# Minibinder variants against a FAS1-like dehydratase domain

The target was a bacterial FAS1-like dehydratase domain-containing protein.

Target sequence: MYIDREKARDHAIAPLPFEVERGRLRFFAETIGLTDPIYHDVDAARRRGHRDLPVPPTFLSNALELEIPNPLGWLAELGGDLTKTTHAEQGFTYHAMAYAGDRLMLERKVVDVYTKKNGALEFVVKNTQVKRDDETLADARFVIVLRHPEATG

Starting minibinder: PMRLVARVLKEDNDDPDAKILRFNVYVAPADDDDEEDEELIAEFEVDKSKLTPGQQILKPYRVLAEQYNRRN

In silico complex, binder last:
Amino acid sequence: MYIDREKARDHAIAPLPFEVERGRLRFFAETIGLTDPIYHDVDAARRRGHRDLPVPPTFLSNALELEIPNPLGWLAELGGDLTKTTHAEQGFTYHAMAYAGDRLMLERKVVDVYTKKNGALEFVVKNTQVKRDDETLADARFVIVLRHPEATG
Amino acid sequence: PMRLVARVLKEDNDDPDAKILRFNVYVAPADDDDEEDEELIAEFEVDKSKLTPGQQILKPYRVLAEQYNRRN
């Protein structure tokens, strides 16, 4: 089964609210090895000019989506077989800093679907905006490949 | 502000049987979506035979975080 491009582009993915907590930021920073005190110690962060613990840029990208339940549910809703997926591209653009205590909104949208190799490979392009109120803090682009072994290319 | 991209090599992306996916990491100005303006700054691999699906997803994020931190 192939995803219909126009139906996917019209498919509404529910926006996801996310409140940034210090504990999650500290755990993330420890997990990826960020040792600068600004990521762990609020007083150190404030001395460096931050209003609270700064959010590492990669937390705002697709890592934040992995903090939610069923992070690929949007793809399954479109008929994608999650057992046949791989990732082709992950890209991030950072516009502004987020901090502990911020209330963020993730707005996700499928922007393209196309095939290669006579339908053996199907590509799904999703954009994610990370917003604080009306300010976009980051944009992310995610390209997933769905395999169709029944197709002969 | 800058844009960072981890993109699988076309040869590996086009191979449905690929077990190792090779990635190039690029940087570009945030307001420039033209691939011709992207600068190659790193390379890495995802070995699908050694990593769980979750690990395969997370590795590019970790690499991009490292590249961002080196430049900021």
């Amino acid at each position: 089964m192939y995803i219909d491009r126009e139906k996917a582009r019209d498919h509404a993915i529910a926006p996801l609210p996310f409140e940034v907590e210090r504990g999650r930021l500290r755990f993330f920073a420890e997990t990826i090895g960020l040792t600068d005190p600004i990521y762990h110690d609020v007083d150190a962060a404030r001395r460096r000019g931050h209003r609270d613990l700064p959010v590492p840029p990669t937390f705002l990208s697709n890592a934040l989506e992995l903090e939610i339940p069923n992070p690929l549910g949007w793809l399954a809703e479109l008929g994608g077989d999650l057992t046949k997926t791989t990732h082709a591209e992950q890209g991030f653009t950072y516009h502004a800093m987020a901090y502990a205590g911020d209330r963020l909104m993730l707005e996700r949208k499928v922007v393209d679907v196309y095939t290669k190799k006579n339908g053996a490979l199907e590509f799904v392009v999703k954009n994610t905006q990370v917003k604080r109120d009306d300010e976009t803090l980051a944009d992310a682009r995610f390209v997933i490949v769905l395999r169709h072994p029944e197709a002969t290319g | 502000p800058m844009r960072l991209v981890a993109r699988v090599l076309k040869e590996d992306n086009d191979d449905p049987d690929a077990k190792i996916l090779r990635f190039n990491v690029y940087v570009a100005p945030a307001d420039d979506d033209d691939e011709e303006d992207e600068e190659l700054i790193a390379e890495f691999e995802v070995d699908k035979s050694k990593l769980t699906p979750g690990q395969q997803i997370l590795k590019p994020y970790r690499v991009l975080a490292e590249q961002y931190n080196r430049r900021n």

All structures and outcomes here were computed, not measured.

## The first strand and second helix

The first candidate put proline in place of binder Leu4, whose backbone hydrogen-bonded to target Phe92, and arginine in place of Lys10, which sat near target Lys116. Predicted binding was weaker, and the start remained the running best. The binder could not be placed reliably. Proline lacks a backbone NH and may have disrupted strand pairing, though neither mutation was tested alone.

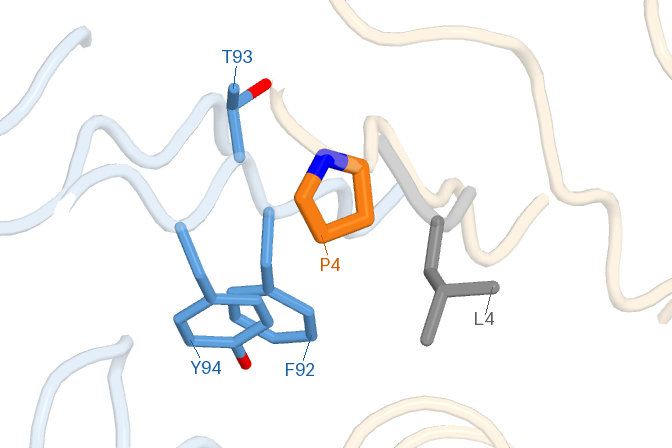
Proline (orange) in place of binder Leu4 (gray), overlaid on the earlier pose beside target Phe92, Thr93 and Tyr94 (blue). Only one of the repeated predictions is pictured each time, with dashes for its possible hydrogen bonds; only those that persist from model to model count as bonds in the text.

Next came threonine in place of Ala6 and tryptophan in place of Val8, binder strand residues paired with target Gln90 and Ala88. The pair was predicted to be neutral and was not kept. Pairing survived and tryptophan reached target Val145, perhaps offset by lost contacts with target Phe123 and Lys116.

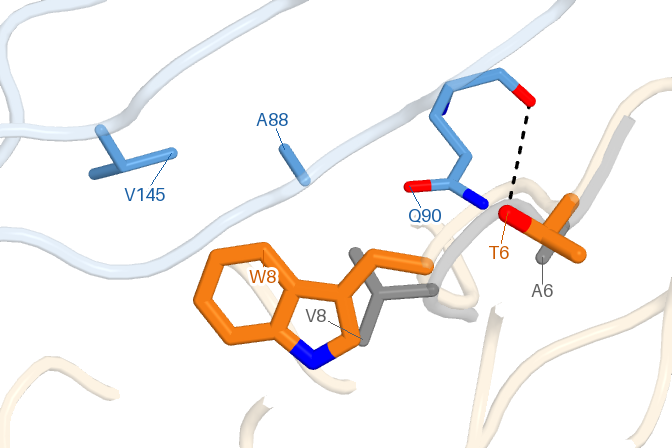
Threonine and tryptophan in place of binder Ala6 and Val8, with target Ala88, Gln90 and Val145.

In the binder's second helix, isoleucine went in place of Pro60, which lay against target Gln90. Predicted affinity was much higher, making this the running best. Isoleucine kept that contact and added target His87. Its larger nonpolar side chain probably improved packing, and removing proline may have steadied the helix.

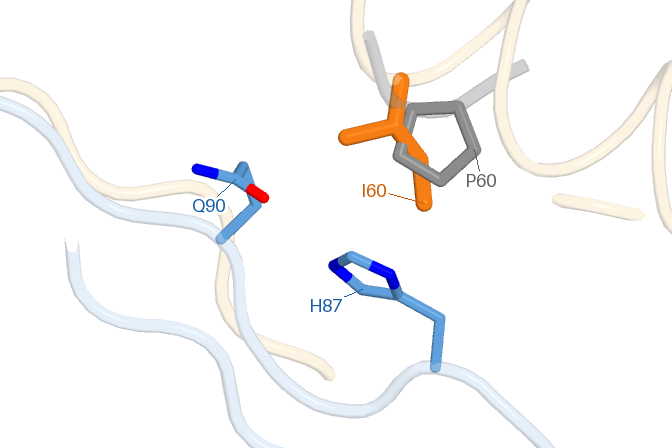
Isoleucine in place of binder Pro60, with target His87 and Gln90.

Glutamate in place of binder Arg7, salt-bridged to target Glu89, came with aspartate in place of Asn13, which rested on target Phe123. Predicted binding was far weaker, and both were dropped. The salt bridge vanished and both acids only grazed the target. Repulsion from target Glu89 and charge beside a nonpolar patch were both plausible causes.

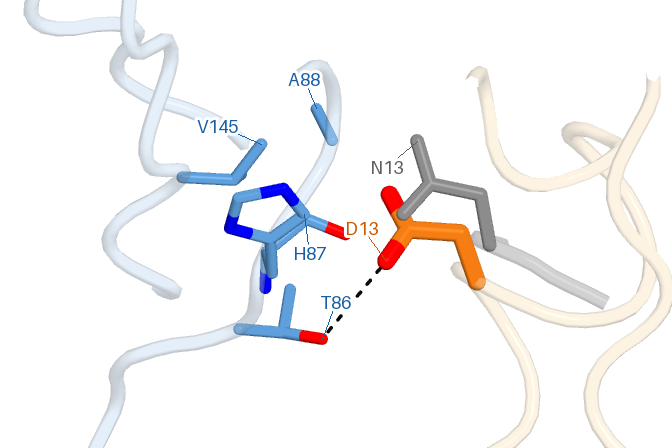
Aspartate in place of binder Asn13, the old binder overlaid on the new pose, with target Thr86, Ala88 and Val145.

## The ends of the interface

Another candidate put tyrosine in place of binder Asp15, a loop residue skimming target Leu121 and Arg147, and valine in place of Tyr68, which covered target Pro57, Phe92 and Tyr94. It was predicted to be deleterious and was set aside. The new tyrosine found no stable partner and valine reached only Pro57, suggesting a cost from lost aromatic packing.

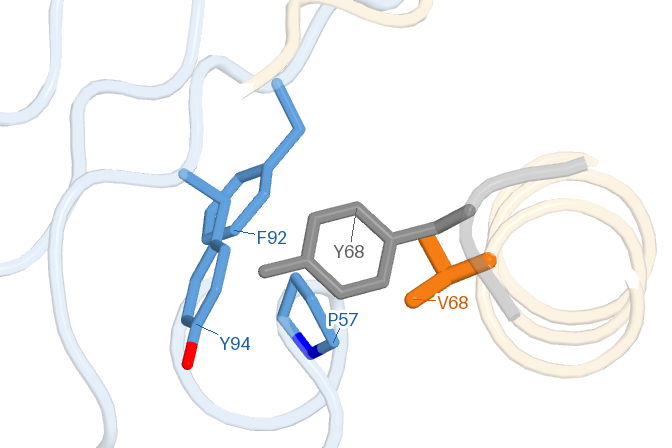
Valine in place of binder Tyr68, with target Pro57, Phe92 and Tyr94.

Proline in place of binder Met2, which brushed target Phe92 through Tyr94, accompanied leucine in place of Tyr61, which contacted target Thr58, Asn62, Ala63 and Gln90. Predicted affinity hardly moved, so the running best stood. Proline stayed peripheral, while leucine met target Phe28, Thr58, Ala63 and Gln90, apparently an adequate substitute for the ring.

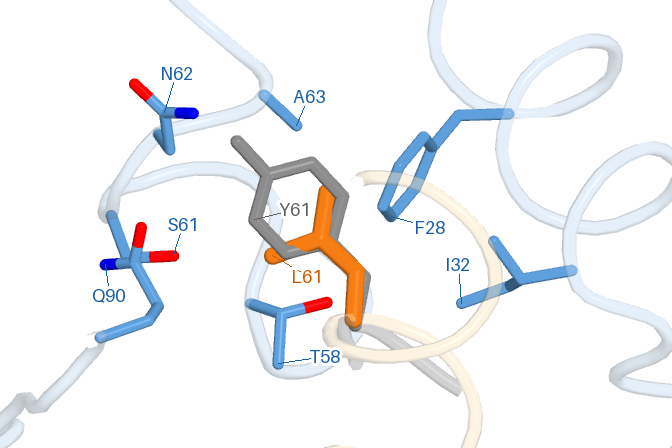
Leucine in place of binder Tyr61, with target Phe28, Thr58, Asn62, Ala63 and Gln90.

Arginine then went in place of binder Leu4, which paired with and leaned on target Phe92, and glutamate in place of Asp15, near target Leu121 and Arg147. The combination was predicted to be strongly deleterious and was discarded. No dependable binding geometry emerged. Charge may suit the surface of Phe92 poorly, but there were no contacts to confirm this.

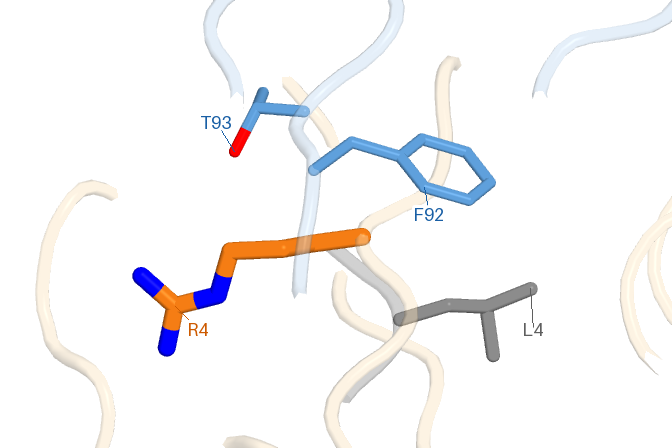
Arginine in place of binder Leu4, with target Phe92 and Thr93.

## Along the target strand from Thr85 to Tyr94

Phenylalanine was tried in place of Pro53, a residue in the binder's second helix with no consistent target contact. Predicted binding was stronger, and this became the running best. The ring settled among target Leu72, Thr85, Thr86, His87, Phe142 and Ile144, probably filling a partly hydrophobic pocket that proline had left open.

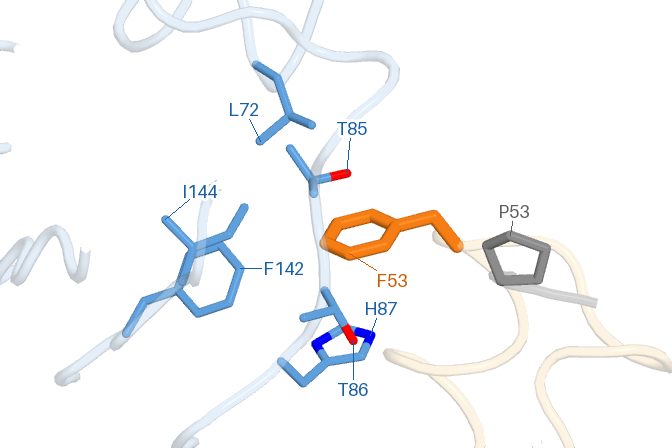
Phenylalanine in place of binder Pro53, with target Leu72, His87, Phe142 and Ile144.

The next candidate had arginine in place of binder Met2, loosely beside target Tyr94, and alanine in place of Leu64, which touched target Phe92. Predicted affinity was lower, and neither was kept. Arginine formed a backbone hydrogen bond with Tyr94, but alanine fell short of the target. Lost cover over Phe92 may have outweighed the gain.

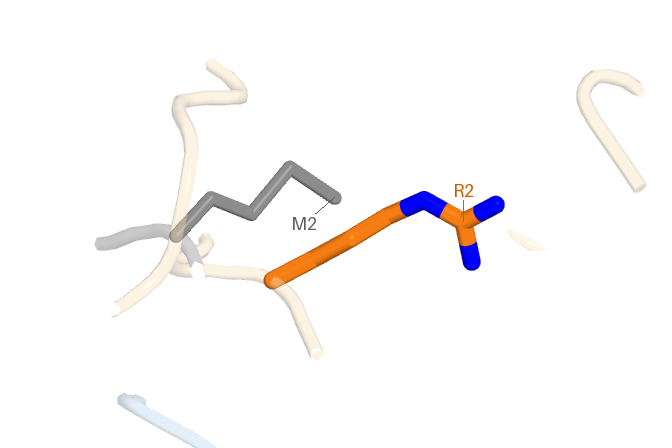
Arginine in place of binder Met2, with no target residue near enough to draw.

Alanine in place of binder Val5, which lay on target Glu89, was paired with tryptophan in place of Phe53, the pocket residue. This was predicted to be neutral, leaving the running best unchanged. Tryptophan held most pocket contacts and hydrogen-bonded to target Thr85 and His87, while alanine made little contact. The pocket seemed to accept either ring, although opposing effects could have cancelled.

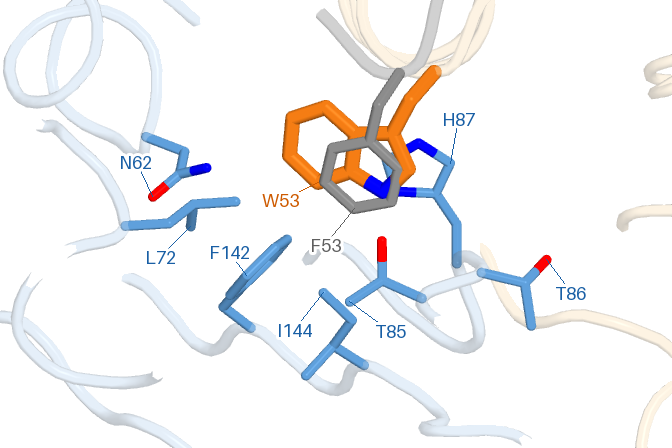
Tryptophan in place of binder Phe53, with target Leu72, Thr85, His87, Phe142 and Ile144.

On the binder's second strand, threonine went in place of Leu21, which pressed against target His87. Predicted binding weakened, so leucine stayed. Threonine made no lasting contact, and His87 also lost its packing with binder Val8 and its hydrogen bond with binder Gln56. Leucine likely supported this whole cluster.

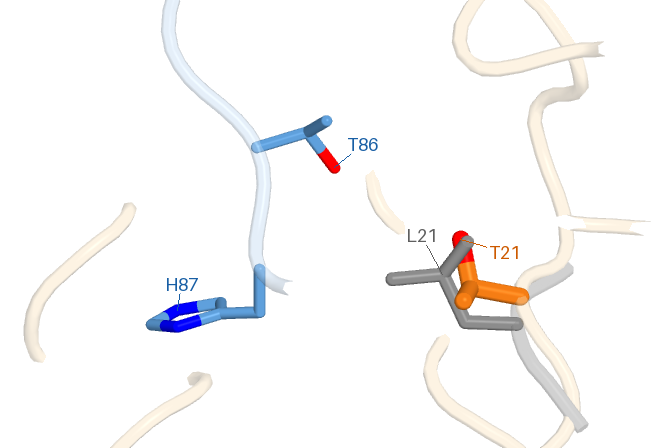
Threonine in place of binder Leu21, with target Thr86 and His87.

Serine in place of binder Arg3, lightly touching target Phe92 and Thr93, came with leucine in place of Ala6, backbone-paired to target Gln90. Predicted affinity was far lower, and both were dropped. Serine hydrogen-bonded to Thr93 and the pairing held, but binder Leu4 and Phe53 lost packing on target Phe92 and Phe142, respectively. Leucine may have crowded a site that had tolerated threonine, though the contacts did not settle the cause.

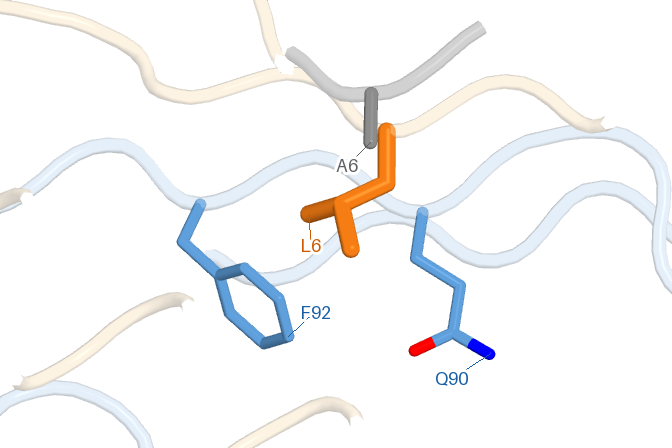
Leucine in place of binder Ala6, with target Gln90 and Phe92.

## The binder's helices and amino terminus

Methionine in place of binder Gly54, which only grazed target Leu66, was predicted to be neutral and was not carried forward. It contacted target Leu66 and Leu72, while binder Ile57 and Leu58 lost their hold on Leu66. It apparently traded one set of nonpolar contacts for another.

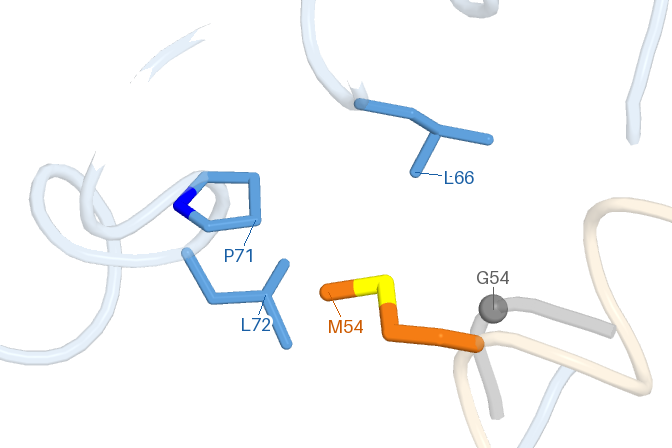
Methionine in place of binder Gly54, with target Leu66, Pro71 and Leu72.

Methionine was also tried in place of binder Gln56, which lay against target His87 and hydrogen-bonded to it. The mutation was predicted to be deleterious, so glutamine remained. Methionine scarcely reached the histidine, and binder Leu21 lost contact there too. The polar amide probably helped organize this patch.

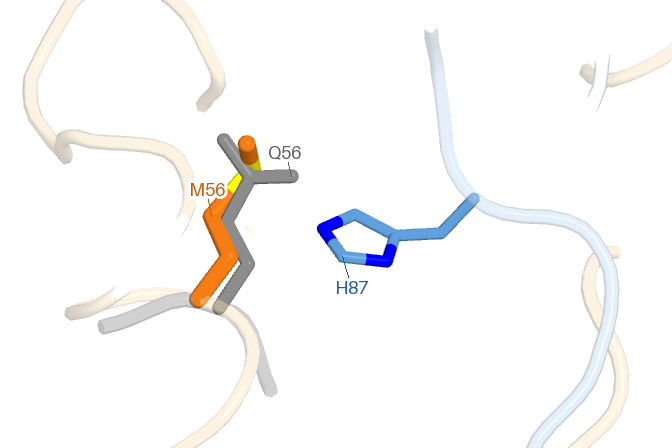
Methionine in place of binder Gln56, with target His87.

Leucine went in place of both binder Asn13, then touching target Ala88, and Ile57, touching target Leu66 and His87. Predicted affinity was higher, and both joined the running best. Leu13 nestled against target Thr86, Phe123 and Val145, with a backbone hydrogen bond to target Arg147, while Leu57 met target His87 and Gln90. Nonpolar burial at position 13 was a plausible contributor, but the mutations were not separated.

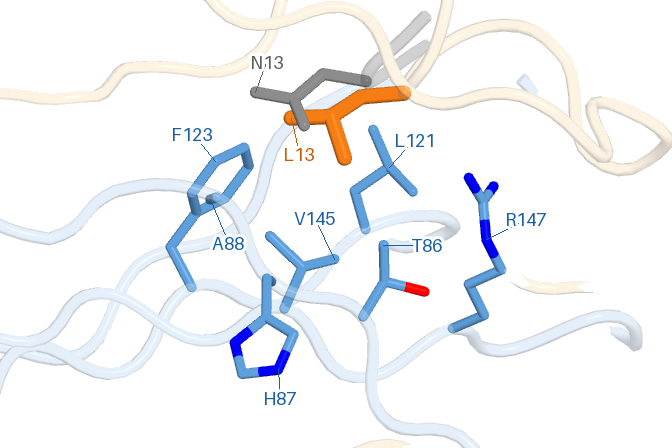
Leucine in place of binder Asn13, with target Thr86, Phe123, Val145 and Arg147.

Glutamate in place of binder Leu57, beside target His87 and Gln90, was combined with leucine in place of Tyr61, then on target Thr58 and Asn62. The pair was predicted to be beneficial and became the running best. Glutamate hydrogen-bonded to Gln90 and added contact with target Leu66. Leu61 touched target Thr58, Ala63 and Phe92, with a backbone hydrogen bond to Thr58. Leu61 had earlier appeared in a neutral candidate, so the gain may have come from glutamate or from the combination.

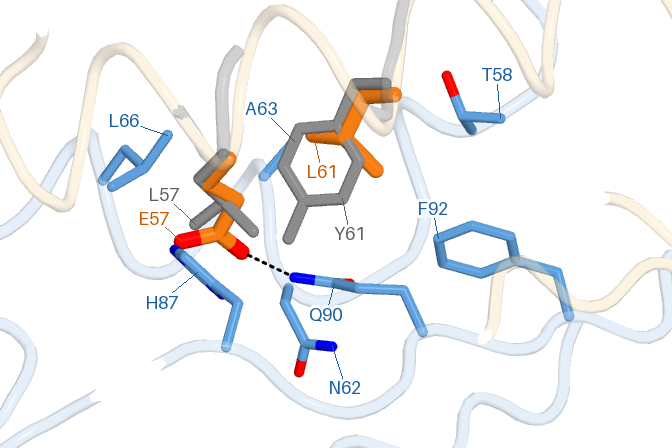
Glutamate and leucine in place of binder Leu57 and Tyr61, with target Thr58, Leu66, His87, Gln90 and Phe92.

Serine went in place of binder Met2, which skimmed target Phe92, Thr93 and Tyr94. Predicted binding was essentially unchanged, and methionine was retained. Serine made the same faint contacts, suggesting that this side chain mattered little.

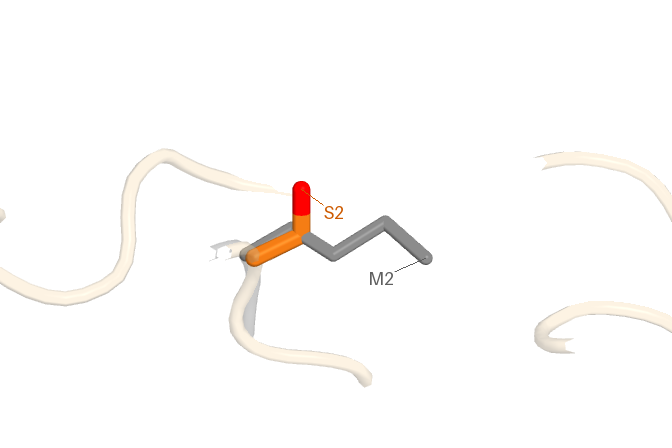
Serine in place of binder Met2, with no target residue within drawing range.

## What the target wants

The best design overall carried Leu13, Phe53, Glu57, Ile60 and Leu61, and its predicted binding was far stronger than the start's.

Final sequence: PMRLVARVLKEDLDDPDAKILRFNVYVAPADDDDEEDEELIAEFEVDKSKLTFGQQELKILRVLAEQYNRRN

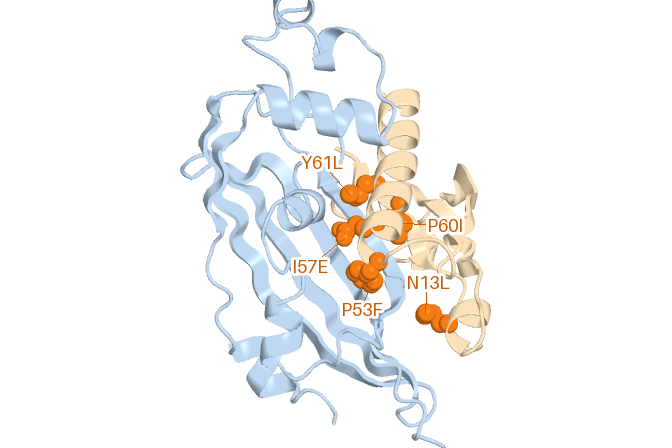
The final complex, with the target pale blue, the binder pale orange and side chains that differ from the start as orange spheres.

The predictions favored a binder strand pairing through positions 4, 6 and 8 with target Phe92, Gln90 and Ala88, with leucine at 4, a small residue at 6 and Arg7 facing target Glu89. They also favored a helix supplying an aromatic ring at 53 for the pocket by target Phe142, Gln56 against target His87, and isoleucine at 60 across target His87 and Gln90. Binder Leu21 was preferred to threonine.

With less certainty, because the mutations came in pairs, they favored a nonpolar binder residue at 13, a hydrogen-bonding partner for target Gln90 at 57, leucine or tyrosine at 61, and bulky side chains at 64 and 68. The predictions argued against candidates with proline or arginine at 4, leucine at 6, acids at 7 and 13, or shortened side chains over target Phe92.